The target is VapC, a bacterial ribonuclease of the kind found in toxin-antitoxin systems.

Target sequence: MILVDTSAWIEFLRDTGSPSCERVTELLGLEIATCDPVRMEVFAGARDEAHLRSLRGLLARATTLETSPTDYEDAAALYRGCRRGGETVRKLIDCLIAAHAIRAHIPLLQADANFDVLARHTPLMLDRV

Starting antibody Fv: VH: EVQLVESGGGLVQPGGSLRLSCAASGYTSDDYLIHWVRQAPGKGLEWIGGIDLDDGDTIFSPKFKGRFTISADTSKNTAYLQMNSLRAEDTAVYYCARTGSGGVFAYWGQGTLVTVSS VL: DIQMTQSPSSLSASVGDRVTITCRASSSSGVGVVHWYQQKPGKAPKLLIYSASILQSGVPSRFSGSRSGTDFTLTISSLQPEDFATYYCQQYNYKSYTWTFGQGTKVEIK

Here is the predicted structure of the unmutated complex.
Amino acid sequence: MILVDTSAWIEFLRDTGSPSCERVTELLGLEIATCDPVRMEVFAGARDEAHLRSLRGLLARATTLETSPTDYEDAAALYRGCRRGGETVRKLIDCLIAAHAIRAHIPLLQADANFDVLARHTPLMLDRV
Amino acid sequence: EVQLVESGGGLVQPGGSLRLSCAASGYTSDDYLIHWVRQAPGKGLEWIGGIDLDDGDTIFSPKFKGRFTISADTSKNTAYLQMNSLRAEDTAVYYCARTGSGGVFAYWGQGTLVTVSS
Amino acid sequence: DIQMTQSPSSLSASVGDRVTITCRASSSSGVGVVHWYQQKPGKAPKLLIYSASILQSGVPSRFSGSRSGTDFTLTISSLQPEDFATYYCQQYNYKSYTWTFGQGTKVEIK
């Protein structure tokens, strides 16, 4: 099972032909995970109600990892841990998404360099394509 | 290329004080930490603490907090280890190291020997 | 604080032997990645492997690293004369902001 980050969904939805775009296509036939922070970011990009229904249908294929209050505390710890380890994650929401993947012990598929920083300082695993 | 040079080692009596310097030079990223690591003769590596040269923020191993302090002079790109109330068990080679990506101690100096002996 | 315990503390081996060194964290709390260093007498430590399994540039492919939970392993697939040294693991704890070395493993010629 792989958690698919918003950045990878965006590559897929825009049909960029990138490695992450192609990896999402492969994973649609397999078990995938999502979480509410990712769902929030994807749904916020909907143009209209028909587009929103399409995005809901797409993400309904995924197992939703339920957000725990500890994920927020862990996200803060991940941010601070990276910064005090010598590198800064620019978006806290990326730390929150990473906290879900770490707690579930599953890799994250992404197209955002912030997750490389996280993987260098924390036990976050990346699905490498 | 990154280079680290330790200085200030030598012979000191028990109860004395000593200040070590770690001068960093060469091309570096702006965000890096300088760490102090020691090694007693025939023993393993022991992390003492580190400092961010940009903002002076320090971190310490709980074992060394209180007797040792770390400071920096950012204009000279230099970190310092102040050691007080020295004991015989503080006899060691003292290294400075700089982190690379991921908190790895990628760059090391050659070390400076501190001998605490009456 | 997290303790890193290496096994064995020392070993004797012959050229060509497969050598395995294990490093275990005392708890999983905040344990991030583990790095491996080689040190020869009178020299500063040298980075071999970072982030548990990635070889540093210039390090021979006979070195490899792996992780299983709080257990980290360094393997030398075919020991060479230049590999007789002391090996240290090191972890960064992303919750306490501390670096911890293992006590070291000395690899000696048989």

The site comprises helical residues A77, L78, R80, G81, R83, R84, G85, A119, R120 and H121, and loop residues G86, E87, T122 and P123. Numbering is sequential along each chain; binder residues are marked VH or VL, and unmarked residues are the target's. All structures and binding effects are computed, not measured.

Each variant is compared with the parent sequence, the best design so far. Initially, VH D57 and VH T58 engage R84, while VL Y92, VL Y94, VL Y97 and VL W99 in CDR-L3 lie against the helix around G81.

Is VH G102Y a gain or a loss for binding?

Result: A large predicted loss. The CDR-H3 glycine makes a backbone hydrogen bond to E87, whereas the tyrosine variant has no reliable pose. The ring may be hard to accommodate in this setting.

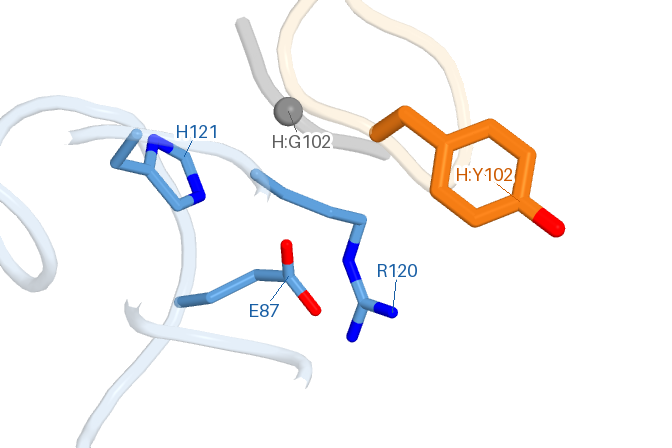
VH G102Y laid onto the parent's pose near E87, R120 and H121, with the old side chain gray, the new one orange and target residues blue. In every panel, a dashed line is a polar contact in that particular model; some don't hold up in repeat predictions, and the text doesn't count them.

Is VH G102H with VL K95F an improvement?

Result: No, it is predicted to be a large step backward. Histidine replaces the glycine bonded to E87, and phenylalanine replaces a CDR-L3 lysine that grazes D74. No dependable complex emerges, and either mutation could be responsible.

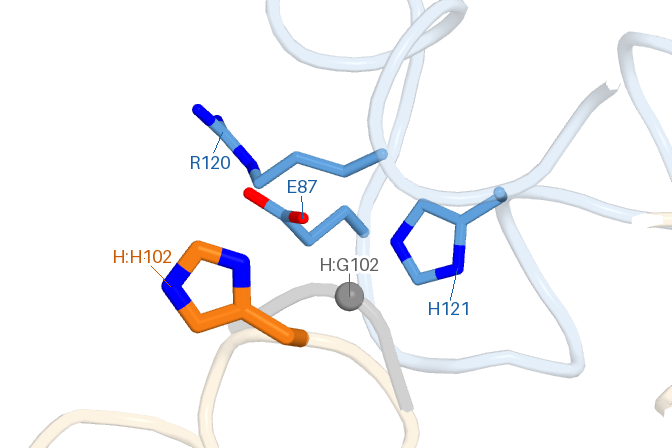
VH G102H with target E87, R120 and H121.

Suppose VH S101F were introduced. What would happen to binding?

Result: It is predicted to weaken. This CDR-H3 serine only brushes E87 and R120. A large hydrophobic ring may suit those charged neighbours poorly, though the pose is too uncertain to tell.

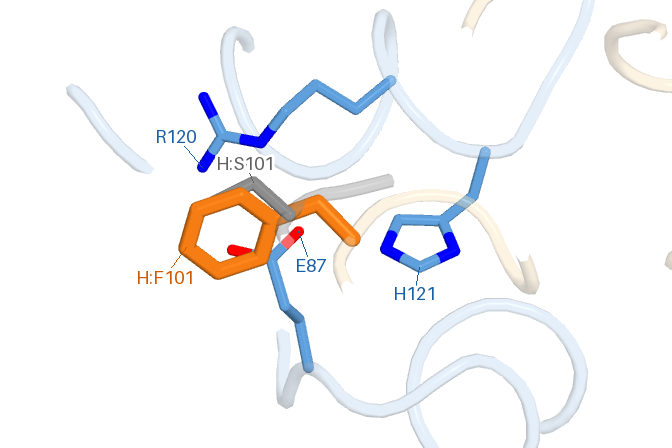
VH S101F with target E87, R120 and H121.

Does VH G102Y with VL G30S bring a gain or a loss?

Result: A predicted gain, and this becomes the parent sequence. The tyrosine trades glycine's hydrogen bond for packing against E87 and R120, and the CDR-L1 serine newly grazes P123. VL V33 gains a backbone hydrogen bond with R120 and, like VL S51, packs against it, while VL Y97 stops packing on R80. Since the tyrosine alone fared badly, the serine evidently matters, perhaps by settling CDR-L1.

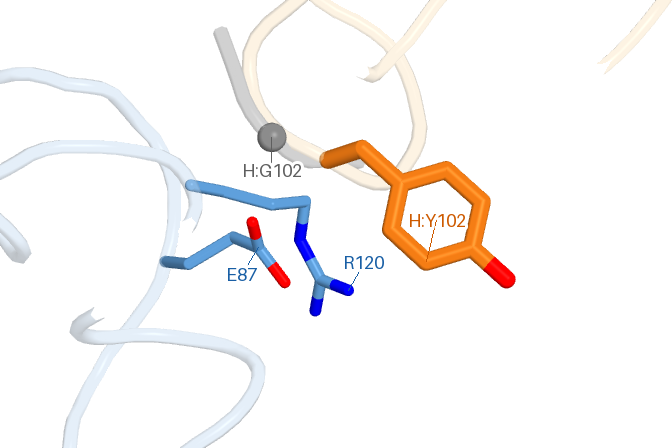
VH G102Y near target E87 and R120, with the old binder laid onto the new pose.

Does VL V33L with VL Y94L improve on the parent sequence?

Result: No, modelled binding is far worse, with no trustworthy pose. The valine holds R120, and the tyrosine spans A77, L78, G81, T122 and P123. Leucine may crowd the former spot or underfill the latter.

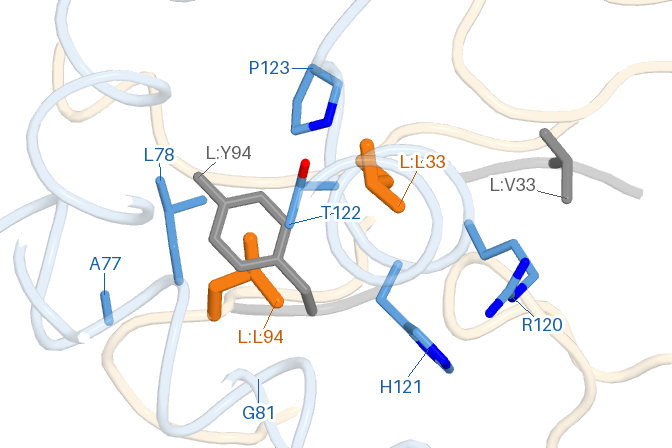
VL V33L and VL Y94L with target A77, L78, G81 and R120 through P123.

What would happen if VH Y102E and VL V34P were introduced?

Result: Little change is predicted, and the parent sequence stays. Glutamate gives up the contact with E87 but packs on R120 and makes a backbone hydrogen bond with it. VL position 34 has no steady contact before or after. VH T58 and VH I59 gain contacts with R84 while VL V33 loses its packing on R120, so the changes may cancel.

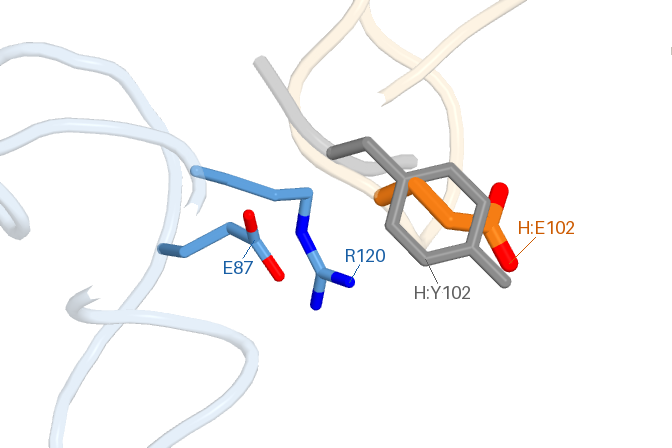
VH Y102E with target E87 and R120.

Would you call VH G103T with VL G32L a gain or a loss?

Result: A heavy predicted loss, without a credible pose. The VH glycine skims G85, E87 and H121, and the VL glycine skims R120, H121 and T122. Either may need to stay small or to adopt a backbone shape that favors glycine.

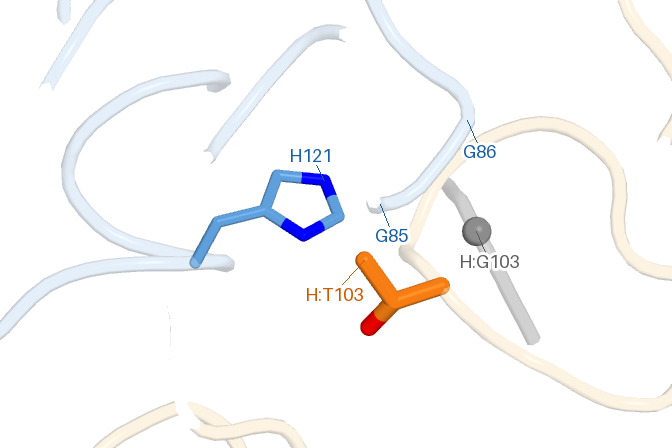
VH G103T laid onto the parent's pose near target G85, G86 and H121.

Is VL G32E an improvement?

Result: No, it is computed to be much worse. A glutamate beside R120 could in principle form a salt bridge, yet no convincing pose is found. As with leucine here, lost space or flexibility is a plausible cause.

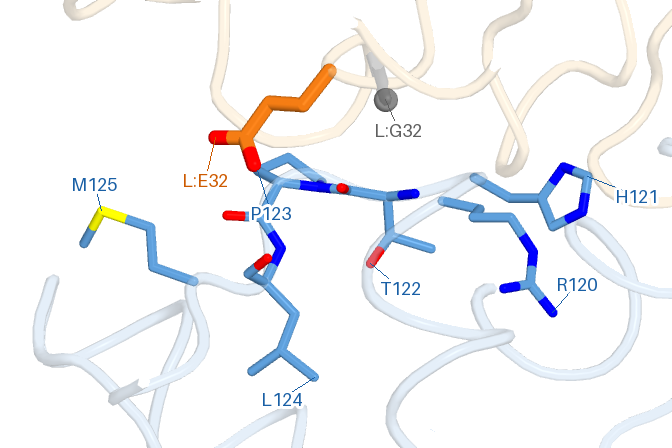
VL G32E laid onto the parent's pose near target R120 through M125.

Suppose VH D31L and VL Y94N were introduced. How would binding respond?

Result: It is expected to weaken sharply, and the pose becomes uncertain. The CDR-H1 aspartate only grazes G86 and T88, whereas small, polar asparagine is unlikely to match the tyrosine's broad cover of L78 and P123. That makes VL Y94N the likelier cause, although it is not tested alone.

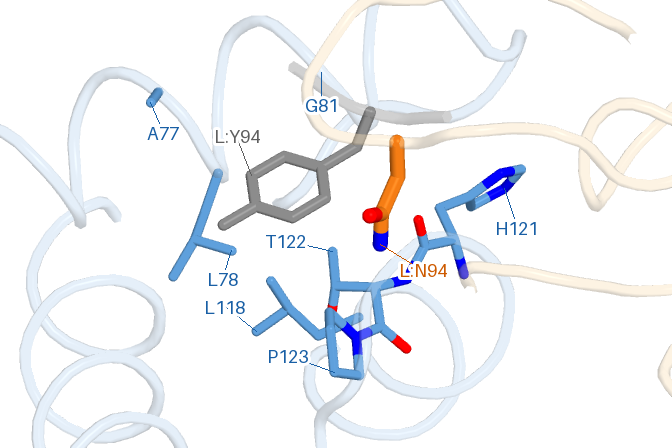
VL Y94N laid onto the parent's pose near target A77, L78, G81, L118 and H121 through P123.

Is VH Y102T with VH G103T a gain or a loss?

Result: A large predicted loss, with no reliable pose. The ring against E87 and R120 goes, as does the glycine near G85 and H121. Adjacent branched threonines may distort CDR-H3. Both variants carrying VH G103T fare badly, but neither isolates it.

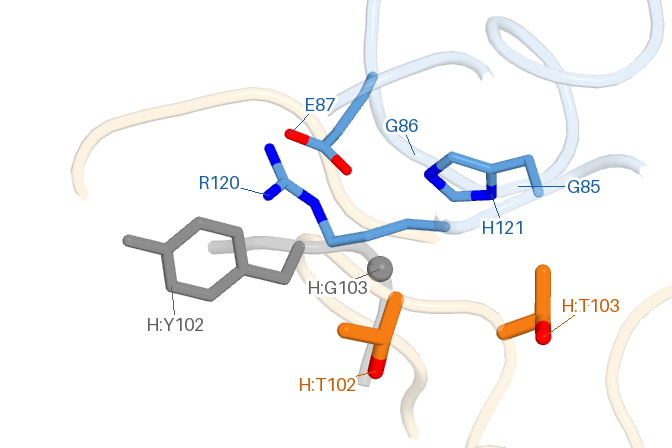
VH Y102T and VH G103T with target G85, G86, E87, R120 and H121.

Is VL S28W better than the parent sequence?

Result: No, it is predicted to be on par, and is not kept. Serine and tryptophan alike only brush P123, and VL S51 loses its packing on R120. Bulk at this edge of CDR-L1 apparently finds little to bury.

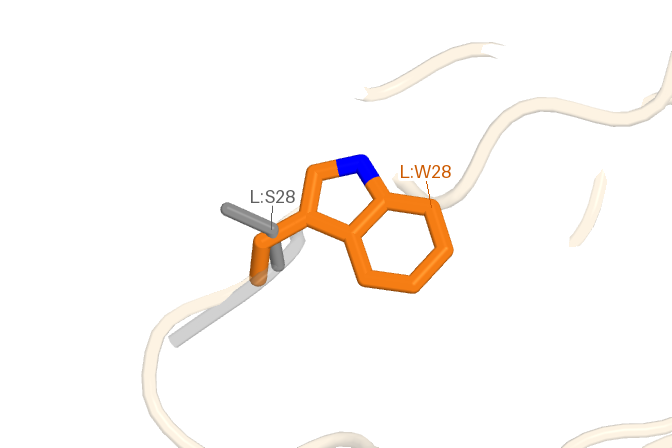
VL S28W, with no target residue close enough to be drawn.

What would VL Y92F do to binding?

Result: It is predicted to weaken greatly. The tyrosine packs against G81, G85 and H121 and hydrogen-bonds to the backbone of G81 and G85, which these glycines leave accessible. Phenylalanine lacks only the hydroxyl yet yields no dependable pose, suggesting that this group anchors the interface.

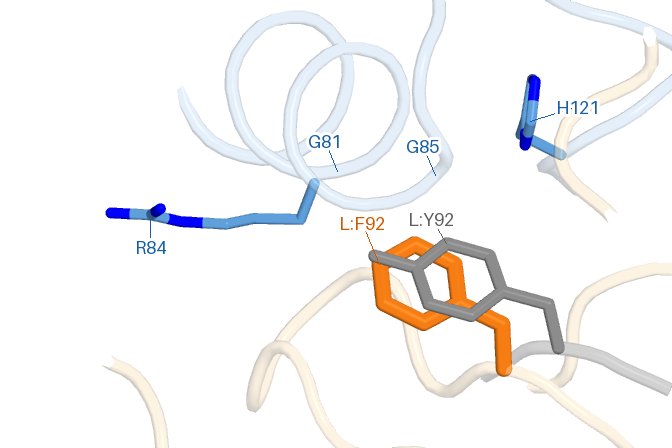
VL Y92F with target G81, R84, G85 and H121.

Do you expect a gain or a loss from VL Y97D?

Result: A large predicted loss. The tyrosine hydrogen-bonds to R80 and packs on G81 and R84; aspartate instead forms salt bridges with R80 and R84. The pose shifts, adding contacts around R84 and G85 but breaking the hydrogen bonds of VL Y92 to G81 and G85 and of VL V33 to R120. Charge pairing seemingly cannot make up for those losses.

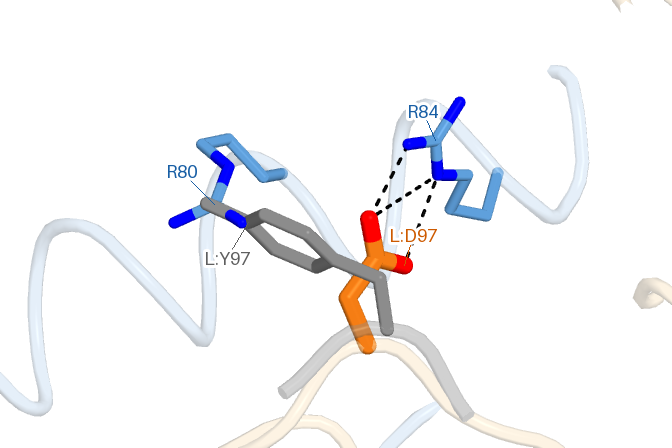
VL Y97D near target R80 and R84, with the old binder laid onto the new pose.

Is VL V33P an improvement?

Result: Yes, a predicted improvement, and it is carried forward. Proline keeps valine's packing against R120 but loses the backbone hydrogen bond. VH I59 gains packing on R84, while VL S51 loses it on R120. These contacts do not explain the gain; proline may stiffen CDR-L1 in a useful shape.

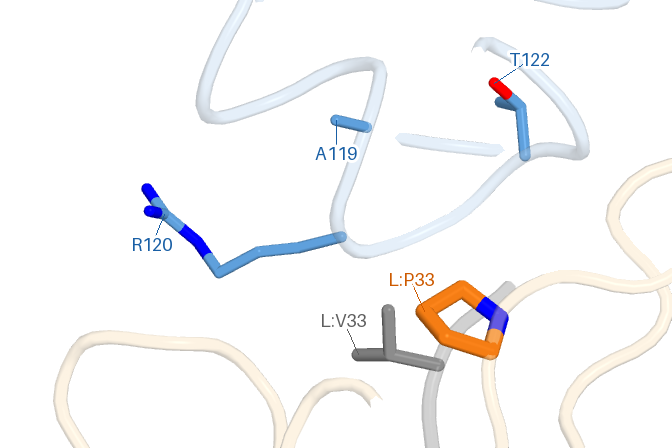
VL V33P with target A119, R120 and T122.

Suppose VH Y102G were introduced. What would happen?

Result: Predicted binding hardly changes, and the tyrosine stays. Its packing on R120 gives way to glancing contacts with E87, R120 and H121, and VH I59 no longer packs on R84. The ring thus seems dispensable here, which points toward VL G30S as the source of the earlier paired gain.

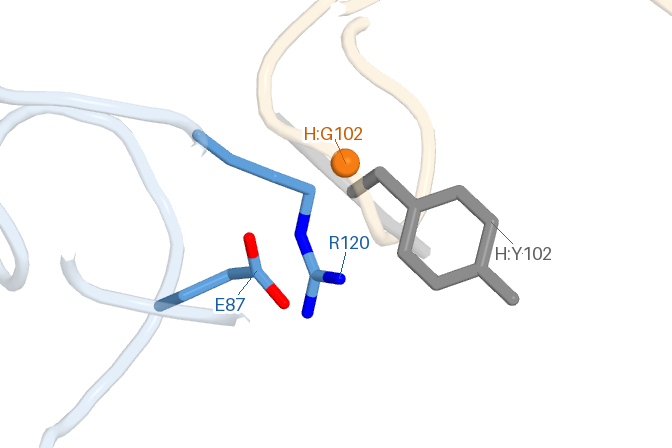
VH Y102G with target E87 and R120.

Is VH L33W a gain or a loss?

Result: A predicted gain, giving a new parent sequence. The CDR-H1 leucine hardly reaches R84 and G86, whereas tryptophan packs on R84 and hydrogen-bonds to the R83 backbone. VH Y102 also gains a backbone hydrogen bond with H121. Indole probably suits this spot by offering both a flat face for arginine and an NH donor.

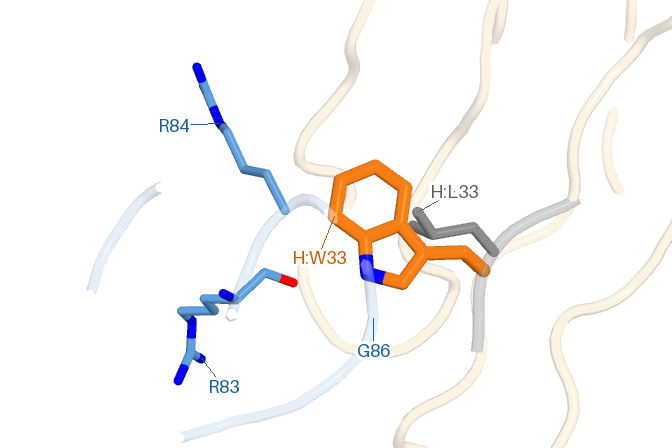
VH L33W with target R83, R84 and G86.

Does VH I59Y improve on the parent sequence?

Result: No, it is a predicted step backward. The CDR-H2 isoleucine packs against R84; tyrosine does too, and adds a hydrogen bond to it. The contacts leave the loss unexplained, though the surroundings of R84 may already be crowded.

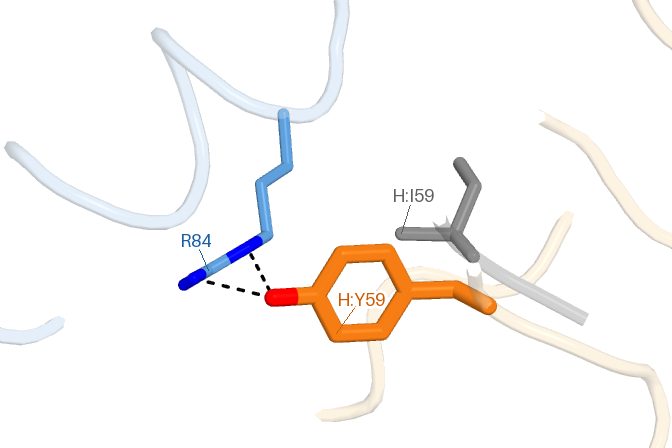
VH I59Y with target R84.

The best design carries VH L33W, VH G102Y, VL G30S and VL V33P. It has a confidently modelled interface and is predicted to bind far better than the start.

Final sequence: VH: EVQLVESGGGLVQPGGSLRLSCAASGYTSDDYWIHWVRQAPGKGLEWIGGIDLDDGDTIFSPKFKGRFTISADTSKNTAYLQMNSLRAEDTAVYYCARTGSYGVFAYWGQGTLVTVSS VL: DIQMTQSPSSLSASVGDRVTITCRASSSSSVGPVHWYQQKPGKAPKLLIYSASILQSGVPSRFSGSRSGTDFTLTISSLQPEDFATYYCQQYNYKSYTWTFGQGTKVEIK

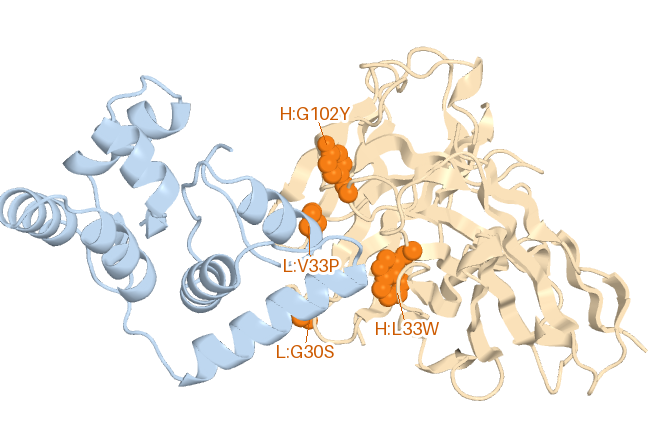
The final complex, with the target pale blue, the binder pale orange and side chains that differ from the start as orange spheres.

The predictions favor aromatic cover of the helix around G81 and G85. VL Y92 needs its hydroxyl for the exposed backbone, VL Y97 lies against R80 and R84, VL Y94 spans L78 and P123, and VL W99 rests on G85. Around R83 and R84, they favor tryptophan at VH 33 and isoleucine at VH 59, alongside salt bridges from VH D55 to R83 and from VH D57 to R84. Toward R120 and P123, they favor proline at VL 33 and serine at VL 30, while VH 102 can accept tyrosine, glycine or glutamate depending on the rest of the sequence.

They argue against replacing the CDR-L3 tyrosines, even to gain salt bridges, and against large rings at VH 59 or VH 101. Glycine is the safer choice at VL 32 and, on less direct evidence, at VH 103.